An antibody against a phage head-tail connector protein

An arginine on a helix gives this site its character: it carries positive charge in the midst of tyrosines and aspartates. Lysines and further arginines lie toward one side, and loops ending in the chain's last residue, a tryptophan, lie toward the other. The target is the phage gp6-like head-tail connector protein from Erysipelotrichaceae, possibly a single domain of it. The binder is an antibody Fv, a heavy and a light variable domain.

Target sequence: MDKILEKVKVALRIKNSTAYDDEIETYIRACLYDLDRLNIVYEPDDPEDEIITCIICYVKSKFGSGNESYKESMKAAYRDLRMAIFLDKSHRW
Starting binder, heavy then light chain: VH: QVQLQQSGPEVVKPGASVKMSCKASGYNFDVSFMHWVRQKPGQGLDWIGYIFVDLGYTDYDEKFKGKATLTSDTSTSTAYMELSSLRSEDTAVYYCARQDYEGPYAKDDDYWGQGTLVTVSS VL: DIVMTQSPDSLAVSLGERVTMNCKSSQSLISKNVKKNKLAWYQQKPGQSPKLLIYWASTRASGVPDRFSGSGSGTDFTLTISSVQAEDVAVYYCQQYYNLYTFGGGTKLEIK

Predicted structure:
Amino acid sequence: MDKILEKVKVALRIKNSTAYDDEIETYIRACLYDLDRLNIVYEPDDPEDEIITCIICYVKSKFGSGNESYKESMKAAYRDLRMAIFLDKSHRW
Amino acid sequence: QVQLQQSGPEVVKPGASVKMSCKASGYNFDVSFMHWVRQKPGQGLDWIGYIFVDLGYTDYDEKFKGKATLTSDTSTSTAYMELSSLRSEDTAVYYCARQDYEGPYAKDDDYWGQGTLVTVSS
Amino acid sequence: DIVMTQSPDSLAVSLGERVTMNCKSSQSLISKNVKKNKLAWYQQKPGQSPKLLIYWASTRASGVPDRFSGSGSGTDFTLTISSVQAEDVAVYYCQQYYNLYTFGGGTKLEIK
Repeated sequence: MDKILEKVKVALRIKNSTAYDDEIETYIRACLYDLDRLNIVYEPDDPEDEIITCIICYVKSKFGSGNESYKESMKAAYRDLRMAIFLDKSHRW
Repeated sequence: QVQLQQSGPEVVKPGASVKMSCKASGYNFDVSFMHWVRQKPGQGLDWIGYIFVDLGYTDYDEKFKGKATLTSDTSTSTAYMELSSLRSEDTAVYYCARQDYEGPYAKDDDYWGQGTLVTVSS
Repeated sequence: DIVMTQSPDSLAVSLGERVTMNCKSSQSLISKNVKKNKLAWYQQKPGQSPKLLIYWASTRASGVPDRFSGSGSGTDFTLTISSVQAEDVAVYYCQQYYNLYTFGGGTKLEIK
């Protein structure tokens, strides 16, 4: 969790704050739950860059107030990356 | 405190549809997964399906495809299940459940509604 | 489709006895992601909703007494109650969550 949280916080430009850690962790857990039910294989302690990018898109779709158009574009990006990762990794079971 | 409050009992005739609700409180409903489970009188548990509330992703056990439809409304923190073309063998208690133990870093909490009795009688 | 088979269908024991019940899946439940078995055990007391006891085959859920333990791997799993108490009268269900979700048929525990 800590490695993932730090990478996500860098992408959100809040690396030096802990004020949102519980909220961001909630979004990370939901994302990982969604990926895990597809049985996508990744390194749990240090996920690959494509997994981290997928998590960042999901968290950006939820985190912060305002700009719903931006959040919808991040949800669309999450759906696309999730599917691309699933189709790619289905040959490595 | 997490609570799942289900709608009251339904008595319907064969061929009817029913839509039941599950109102959630005490957690972030938006980013949650809601499961639905059937239990016929004196019988075991049958998993029906789930919905990922945020994205509207659903999946069903094969025998409930075309029978059950799962939806949600984030503004009221409520999940719904509609059952169509009801028959007498659909008489059962229907549970909603939040199961939060499956993923990495998951918390080990599960919460169940009190169940909704649907009685299909002529 | 993953078939879950529980045995026995029912059993009756005296208070304080050790109880075991079995759950078998038609295929391995080992997840490569988490390197654990995607199997849960539920307790359903008369007139109540089900309650999670065990997940990942052997991990006790919060607030579950130490007398409950899960074991097994791959396709064969066991729930053990080390010293049965009166409040343990229930039906116990295993559930696979490897591919979708499937409950076993249940094992009913009664006190003699």

The central arginine is Arg37, flanked by Tyr33, Asp34 and Asp36. Binder residues carry the prefix H: or L:, target residues carry none, and numbering simply runs along each chain. All structures and binding outcomes here are computed, not measured in a laboratory. Each design is compared with the reference, the best design so far, which at first is the starting binder.

The first design is H:Y105P/L:Y98V. When you put this pair into the binder, predicted affinity for the target falls, and the reference stays as it was. H:Tyr105, in CDR-H3, packs on Met1, Arg29 and Leu32 and hydrogen-bonds to the backbone of Met1 and Pro44. H:Pro105 touches Arg37 instead, in a different pose. L:Val98, in CDR-L3, keeps the backbone hydrogen bond to Asn39 and adds contact with Trp93. Proline cannot replace the tyrosine's side-chain hydrogen bonds, which may contribute, but the swaps are not separated.

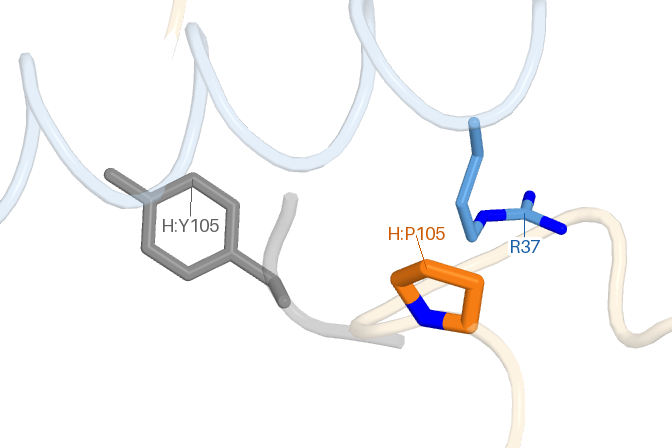
H:Y105P beside Arg37, with the old side chain gray, the new one orange, the target's residue blue, and the old binder laid onto the new pose. Only one of the repeated predictions is pictured each time, with dashes for its possible hydrogen bonds; the description keeps to bonds found in a majority of the models.

Next comes H:F52L/H:Y105P. Predicted binding to the target after this pair is about unchanged, tentatively, so the reference remains. H:Phe52, in CDR-H2, packs on Asp34 and Tyr58; H:Leu52 packs on Phe86 in a different pose. H:Pro105 now rests on Tyr33. Perhaps the new greasy contact offsets what is lost, though the contacts cannot show this.

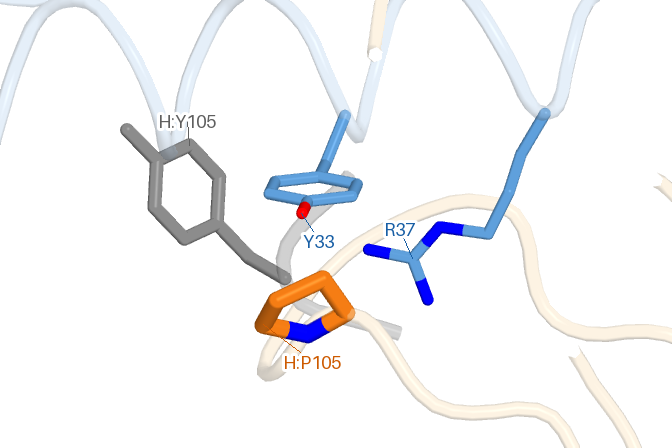
H:Y105P near Tyr33 and Arg37, with the old binder laid onto the new pose.

The third design changes CDR-H1 with H:V31R. This variant is predicted to show much weaker binding than the reference, which is kept. H:Val31 is a small hydrophobic residue against Tyr27, Ala30 and Lys62. H:Arg31 turns up in a different pose, paired with Asp80. The likely problem is size: the long arginine may not fit the space valine fills, and its new salt bridge does not make up for that in the prediction.

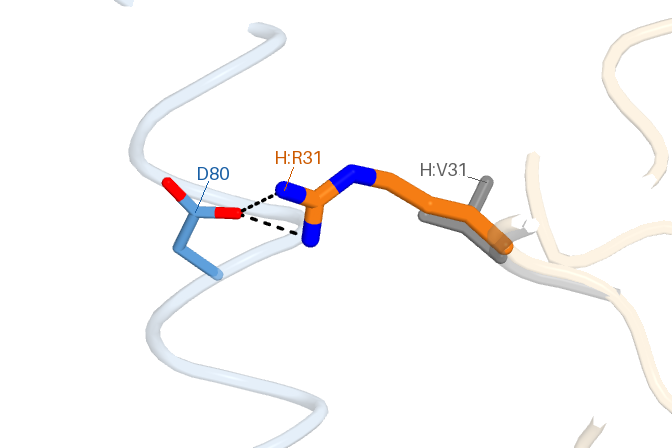
H:V31R and Asp80, with the old binder laid onto the new pose.

Now take H:D54Y, in CDR-H2. This swap, when placed in the reference, is predicted to shift binding strongly and unfavorably, and it is not carried forward. H:Asp54 forms salt bridges with Lys62 and Lys75 and hydrogen-bonds to Tyr58. With tyrosine there, the model settles on no reliable placement, so no new contacts can be read. Losing the negative charge near two lysines is a plausible cause.

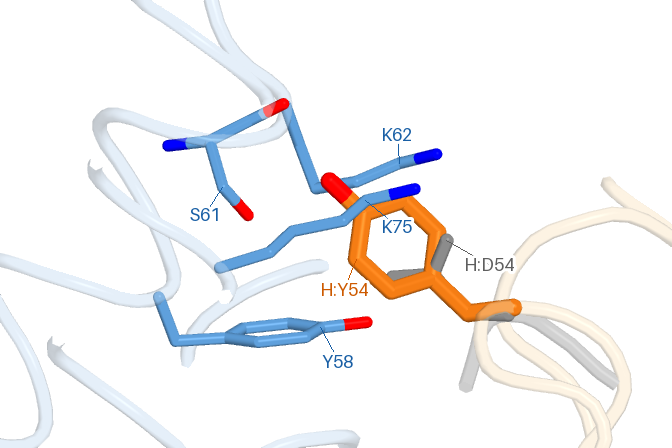
H:D54Y near Tyr58, Ser61, Lys62 and Lys75, with the variant laid onto the earlier design's pose.

One position along is H:L55R. The binder with this swap should, by prediction, bind the target less avidly than the reference, which stands. H:Leu55 packs on Lys75 and Tyr78, whereas H:Arg55 lies against Met83 and Leu87 in a different pose. Arginine would bring positive charge toward Lys75, so repulsion may be part of the reason.

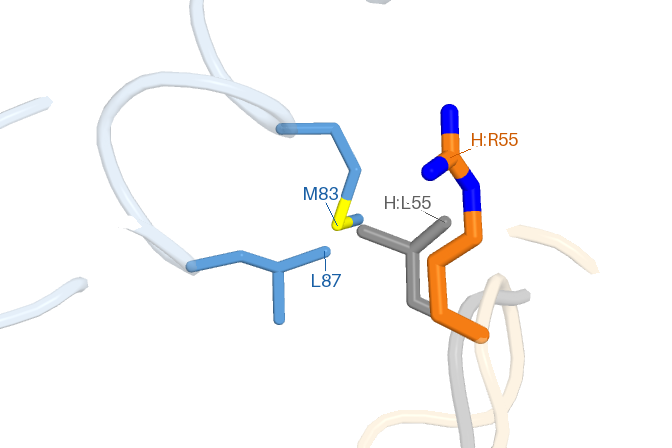
H:L55R near Met83 and Leu87, with the old binder laid onto the new pose.

H:V31M returns to the CDR-H1 valine with a side chain that is longer but still hydrophobic. When you put it into the binder, predicted affinity for the target falls sharply, and the reference is unchanged. The valine's contacts with Tyr27, Ala30 and Lys62 have no dependable replacement, because the model is unsure where this variant sits. Since methionine is uncharged, size again looks like the simplest explanation.

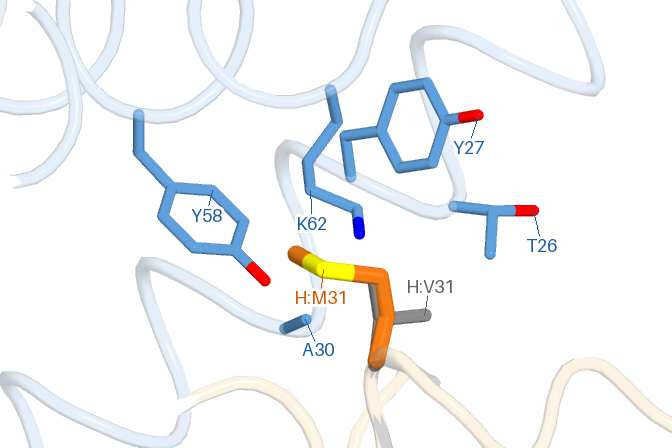
H:V31M near Thr26, Tyr27, Ala30, Tyr58 and Lys62, with the variant laid onto the earlier design's pose.

On the light chain, the next swap is L:N33M, in CDR-L1. Predicted binding to the target after it is reduced, tentatively, and the reference stays. L:Asn33 hydrogen-bonds to Asp36 and to the backbone of Ile40, and packs on Tyr42. L:Met33 keeps only the contact with Tyr42, while L:Tyr101 gains a hydrogen bond to Tyr33. Methionine's side chain is a poor hydrogen-bonding partner, which probably explains the loss.

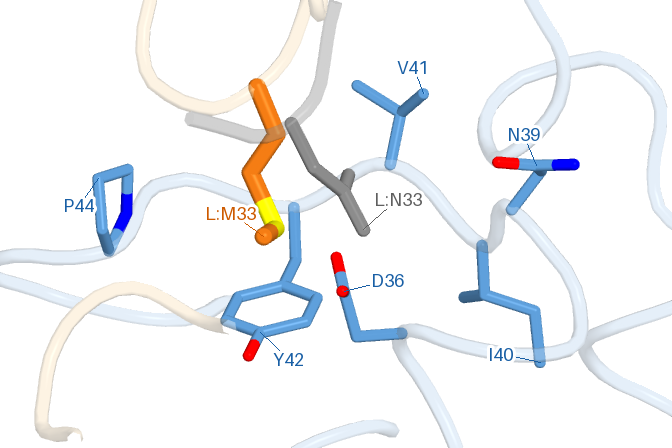
L:N33M near Asp36, Asn39, Ile40, Val41, Tyr42 and Pro44.

The next design is H:D54E/H:Y105D. Its predicted binding is weaker than that of the reference, which is kept. H:Glu54 has the same charge as aspartate, yet it packs on Met83 and no longer pairs with Lys62 and Lys75. H:Asp105 finds no lasting partner on the target, and the pose is different. The extra length of glutamate may matter, but the two swaps cannot be told apart.

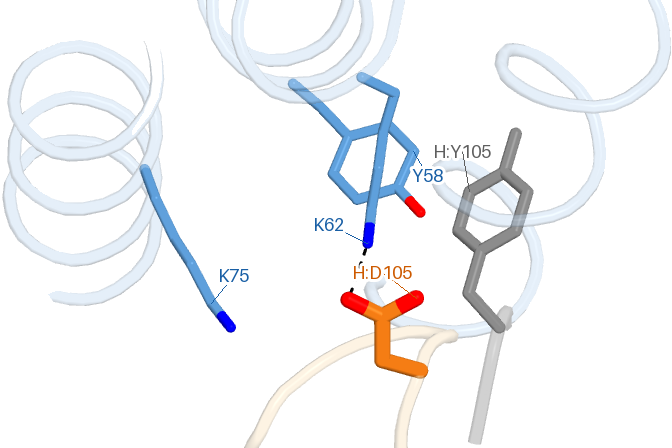
H:Y105D, with Tyr58, Lys62 and Lys75 drawn and the old binder laid onto the new pose.

H:D30F, in CDR-H1, when placed in the reference, is predicted to shift binding strongly and unfavorably, so it is dropped. H:Asp30 makes a salt bridge with Lys62; H:Phe30 only grazes that lysine. Phenylalanine has no charge to offer, which is likely why it is a poor stand-in here.

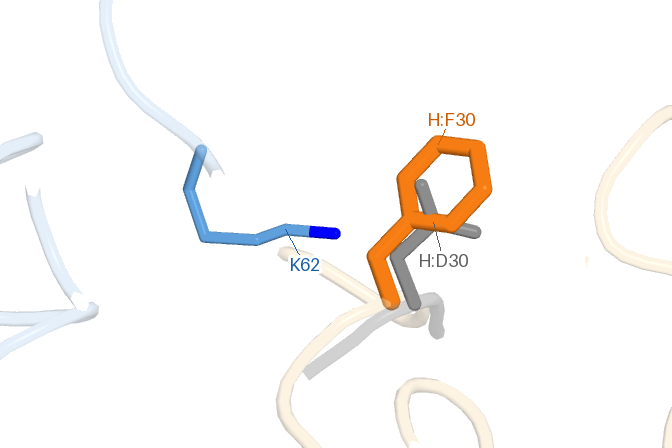
H:D30F beside Lys62.

In CDR-H3, the next swap is H:G103K. The binder with it should, by prediction, bind the target less avidly than the reference, which remains in place. H:Gly103 sits lightly near Asp36. H:Lys103 packs on Tyr33, and L:Tyr98 gains contact with Trp93, but H:Tyr105 loses its hydrogen bond to the backbone of Met1. A bulky side chain in place of glycine may disturb the loop around it.

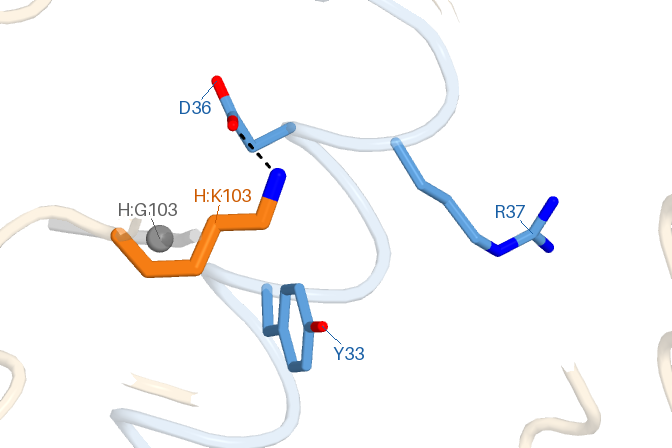
H:G103K near Tyr33, Asp36 and Arg37.

Two CDR-H3 residues change together in H:E102F/H:Y105N. When you put this pair into the binder, predicted affinity for the target holds at about the same level, and the reference is not replaced. H:Glu102 packs on and hydrogen-bonds to Tyr33; H:Phe102 has no stable contact. H:Asn105 makes only slight contact with Met1. L:Asn33 also loses its bond to Asp36. Against this, H:Tyr57 gains a hydrogen bond to Arg82, L:Tyr101 gains one to Tyr33, and H:Lys107 no longer crowds Arg29, a residue of like charge. These gains may balance the losses.

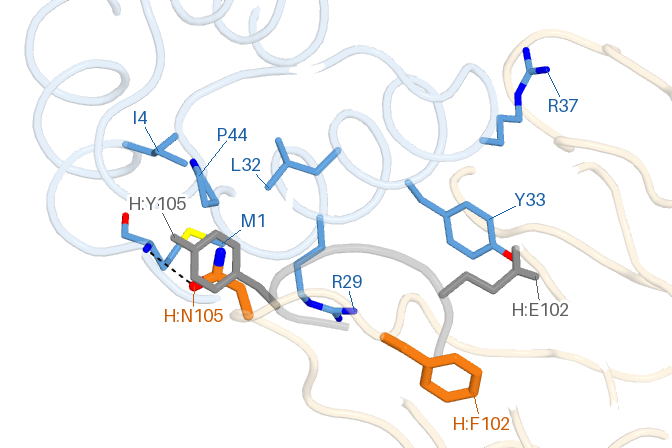
H:E102F/H:Y105N near Met1, Ile4, Arg29, Leu32, Tyr33, Arg37 and Pro44.

A triple follows: H:F52D/H:Y105M/L:Y101W. Predicted binding to the target after it is greatly reduced, tentatively, and the reference stays. H:Asp52 lies near Asp34, a like charge, where phenylalanine had packed. Neither H:Met105 nor L:Trp101 holds a steady contact, so the hydrogen bond from L:Tyr101 to Arg37 is gone. The pose shifts, and H:Asp30 and H:Val31 lose their hold on Lys62, though L:Ser31 gains a bond to Asp36. Repulsion at Asp34 may contribute, but no single swap can be blamed.

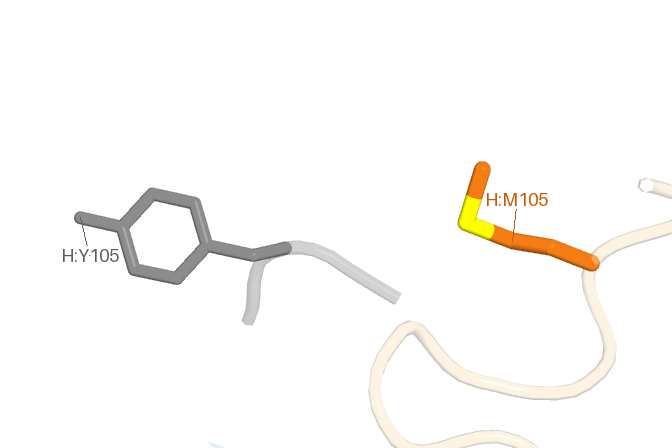
H:Y105M, with the old binder laid onto the new pose and no target residue close enough to be drawn.

H:D100F lies in CDR-H3, away from direct contact. This variant is expected to show much weaker binding than the reference, which is retained. Neither H:Asp100 nor H:Phe100 steadily touches the target, but the pose shifts, and H:Glu102 loses both its packing and its hydrogen bond with Tyr33. A large aromatic side chain may be reshaping the loop from within; the contacts show only the consequence.

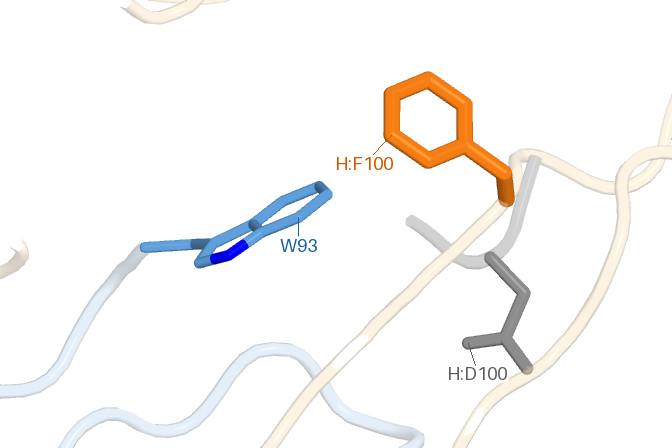
H:D100F, with Trp93 drawn and the old binder laid onto the new pose.

The next design combines H:N28L/H:Y50D/L:Y101H. These swaps, when placed in the reference, are predicted to shift binding favorably, and all three are carried into a new reference. In CDR-H2, H:Tyr50 packs on Arg37, while H:Asp50 forms a salt bridge with it, joined by another from H:Asp59. H:Phe52 gains Ala30 and H:Leu55 gains Tyr58. H:Leu28, like the asparagine before it, makes only light contact, and L:His101 gives up the bond to Arg37. Opposite charge at Arg37 is an attractive explanation, but the three swaps are not isolated.

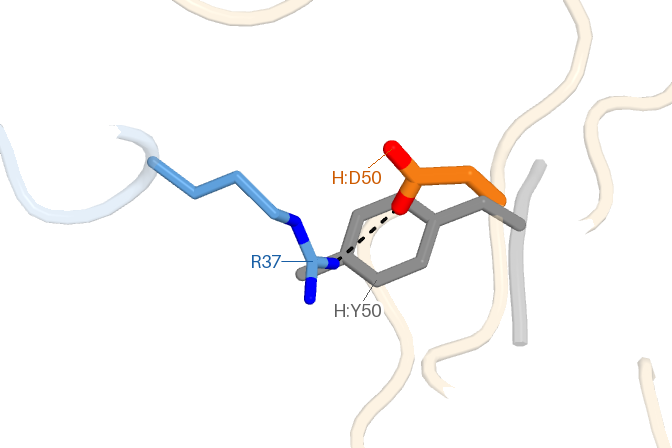
H:Y50D beside Arg37.

Against this new reference comes H:D50Y/H:E102F/H:P104L. The binder with these swaps should, by prediction, bind the target less avidly than the reference, which stays. H:Tyr50 packs on Arg37 again, but the salt bridges from positions 50 and 59 vanish. H:Phe102 still packs on Tyr33 but lacks the hydrogen bond. H:Leu104 moves from proline's contacts, Leu32 and Asp36, to Tyr42 and Pro44. The loss of polar and charged pairing may matter, though the swaps cannot be ranked.

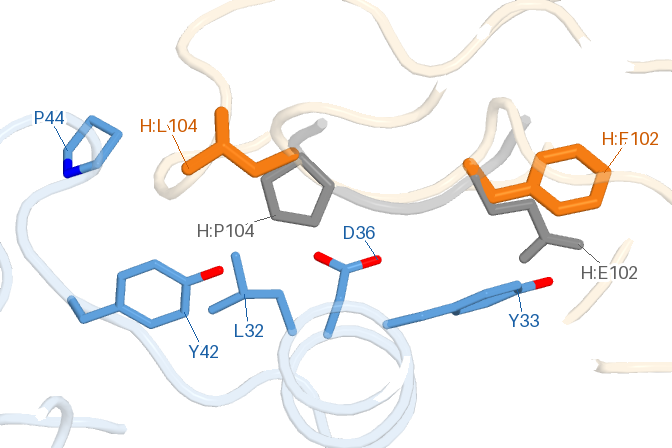
H:E102F/H:P104L near Leu32, Tyr33, Asp36, Tyr42 and Pro44.

A single CDR-H2 swap follows, H:Y57E. When you put it into the binder, predicted affinity for the target rises, and H:Glu57 joins the reference. H:Tyr57 packs on Asp34 and Arg82; H:Glu57 makes a salt bridge with Arg82 while sitting near the like charge of Asp34. L:Lys38 gains hydrogen bonds to Asn39 and the backbone of Asp36, although H:Asp50 loses its salt bridge with Arg37. The attraction to arginine probably outweighs the repulsion from Asp34.

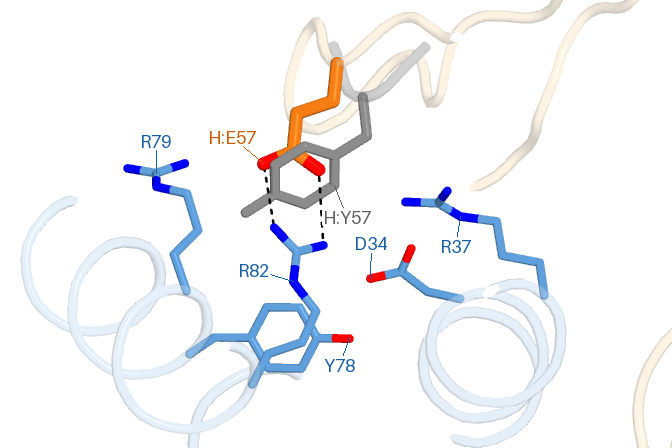
H:Y57E near Asp34, Arg37, Tyr78, Arg79 and Arg82.

Next is H:D50Y/H:E102Q. Predicted binding to the target after this pair is improved, tentatively, and both swaps are kept. H:Asp50 no longer had a steady partner in the reference, and H:Tyr50 packs on Arg37. H:Gln102 keeps glutamate's packing and hydrogen bond with Tyr33, without the charge. H:Lys107 now packs on Arg29 and L:Tyr98 on Trp93, while H:Asp59 loses Arg37 and L:Lys38 loses the two bonds it had just gained. Restored aromatic packing may help, but the pair was not split.

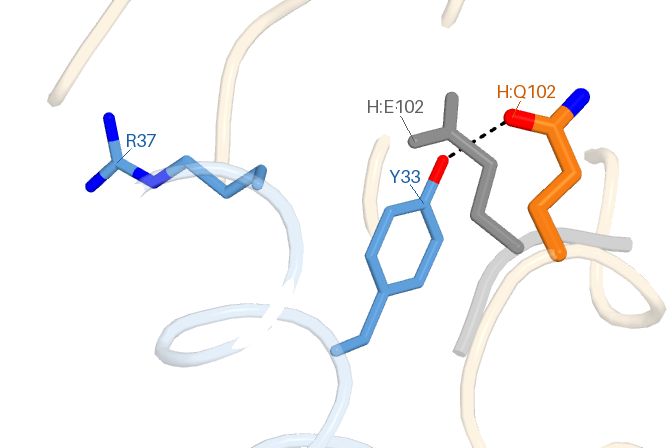
H:E102Q near Tyr33 and Arg37.

This design is the overall best, with predicted binding far stronger than the starting binder's. It differs from the start by H:N28L/H:Y57E/H:E102Q/L:Y101H, with H:Tyr50 back in its original form.

Final binder, heavy then light chain: VH: QVQLQQSGPEVVKPGASVKMSCKASGYLFDVSFMHWVRQKPGQGLDWIGYIFVDLGETDYDEKFKGKATLTSDTSTSTAYMELSSLRSEDTAVYYCARQDYQGPYAKDDDYWGQGTLVTVSS VL: DIVMTQSPDSLAVSLGERVTMNCKSSQSLISKNVKKNKLAWYQQKPGQSPKLLIYWASTRASGVPDRFSGSGSGTDFTLTISSVQAEDVAVYYCQQYYNLHTFGGGTKLEIK

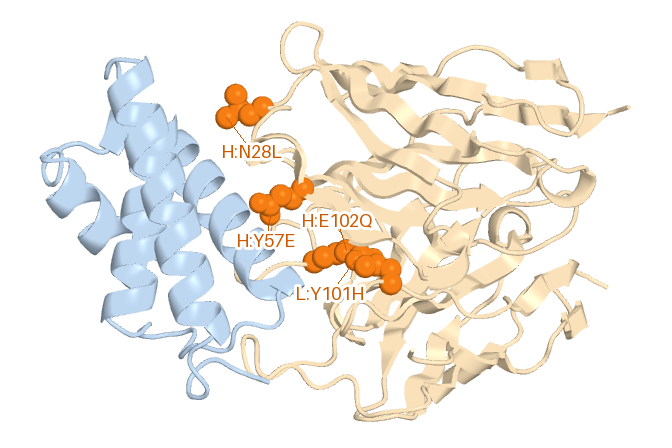
The whole final complex, with the target pale blue, the binder pale orange, and the side chains that differ from the start shown as orange spheres.

What does this target want from a binder? The predictions favor negative charge facing its basic patch. H:Asp30 serves Lys62, and H:Asp54 serves Lys62 and Lys75; even glutamate at 54 did poorly, though alongside another swap. H:Glu57 is the clearest gain, since it was tested alone, and in the final model it pairs with Arg37, Arg79 and Arg82. H:31 calls for a small hydrophobic residue, as both longer side chains failed badly in the predictions. H:Leu55 suits its place beside Lys75 better than a positive arginine.

Around Tyr33, H:102 seems to want a side chain that can hydrogen-bond, either glutamate or glutamine; phenylalanine brought no gain in two combinations. L:Asn33 is best left polar for Asp36 and the backbone nearby. H:Gly103 and H:Asp100 are also best left alone, the latter despite touching nothing.

Other positions stay open. H:50 accepts tyrosine or aspartate, depending on its surroundings. Changes at H:105 were never tested alone and ranged from neutral to strongly harmful in their combinations, so keeping the tyrosine is the cautious choice. H:Phe52 packs well, and an acid there risks repulsion from Asp34. The separate contributions of H:Leu28 and L:His101 remain unknown.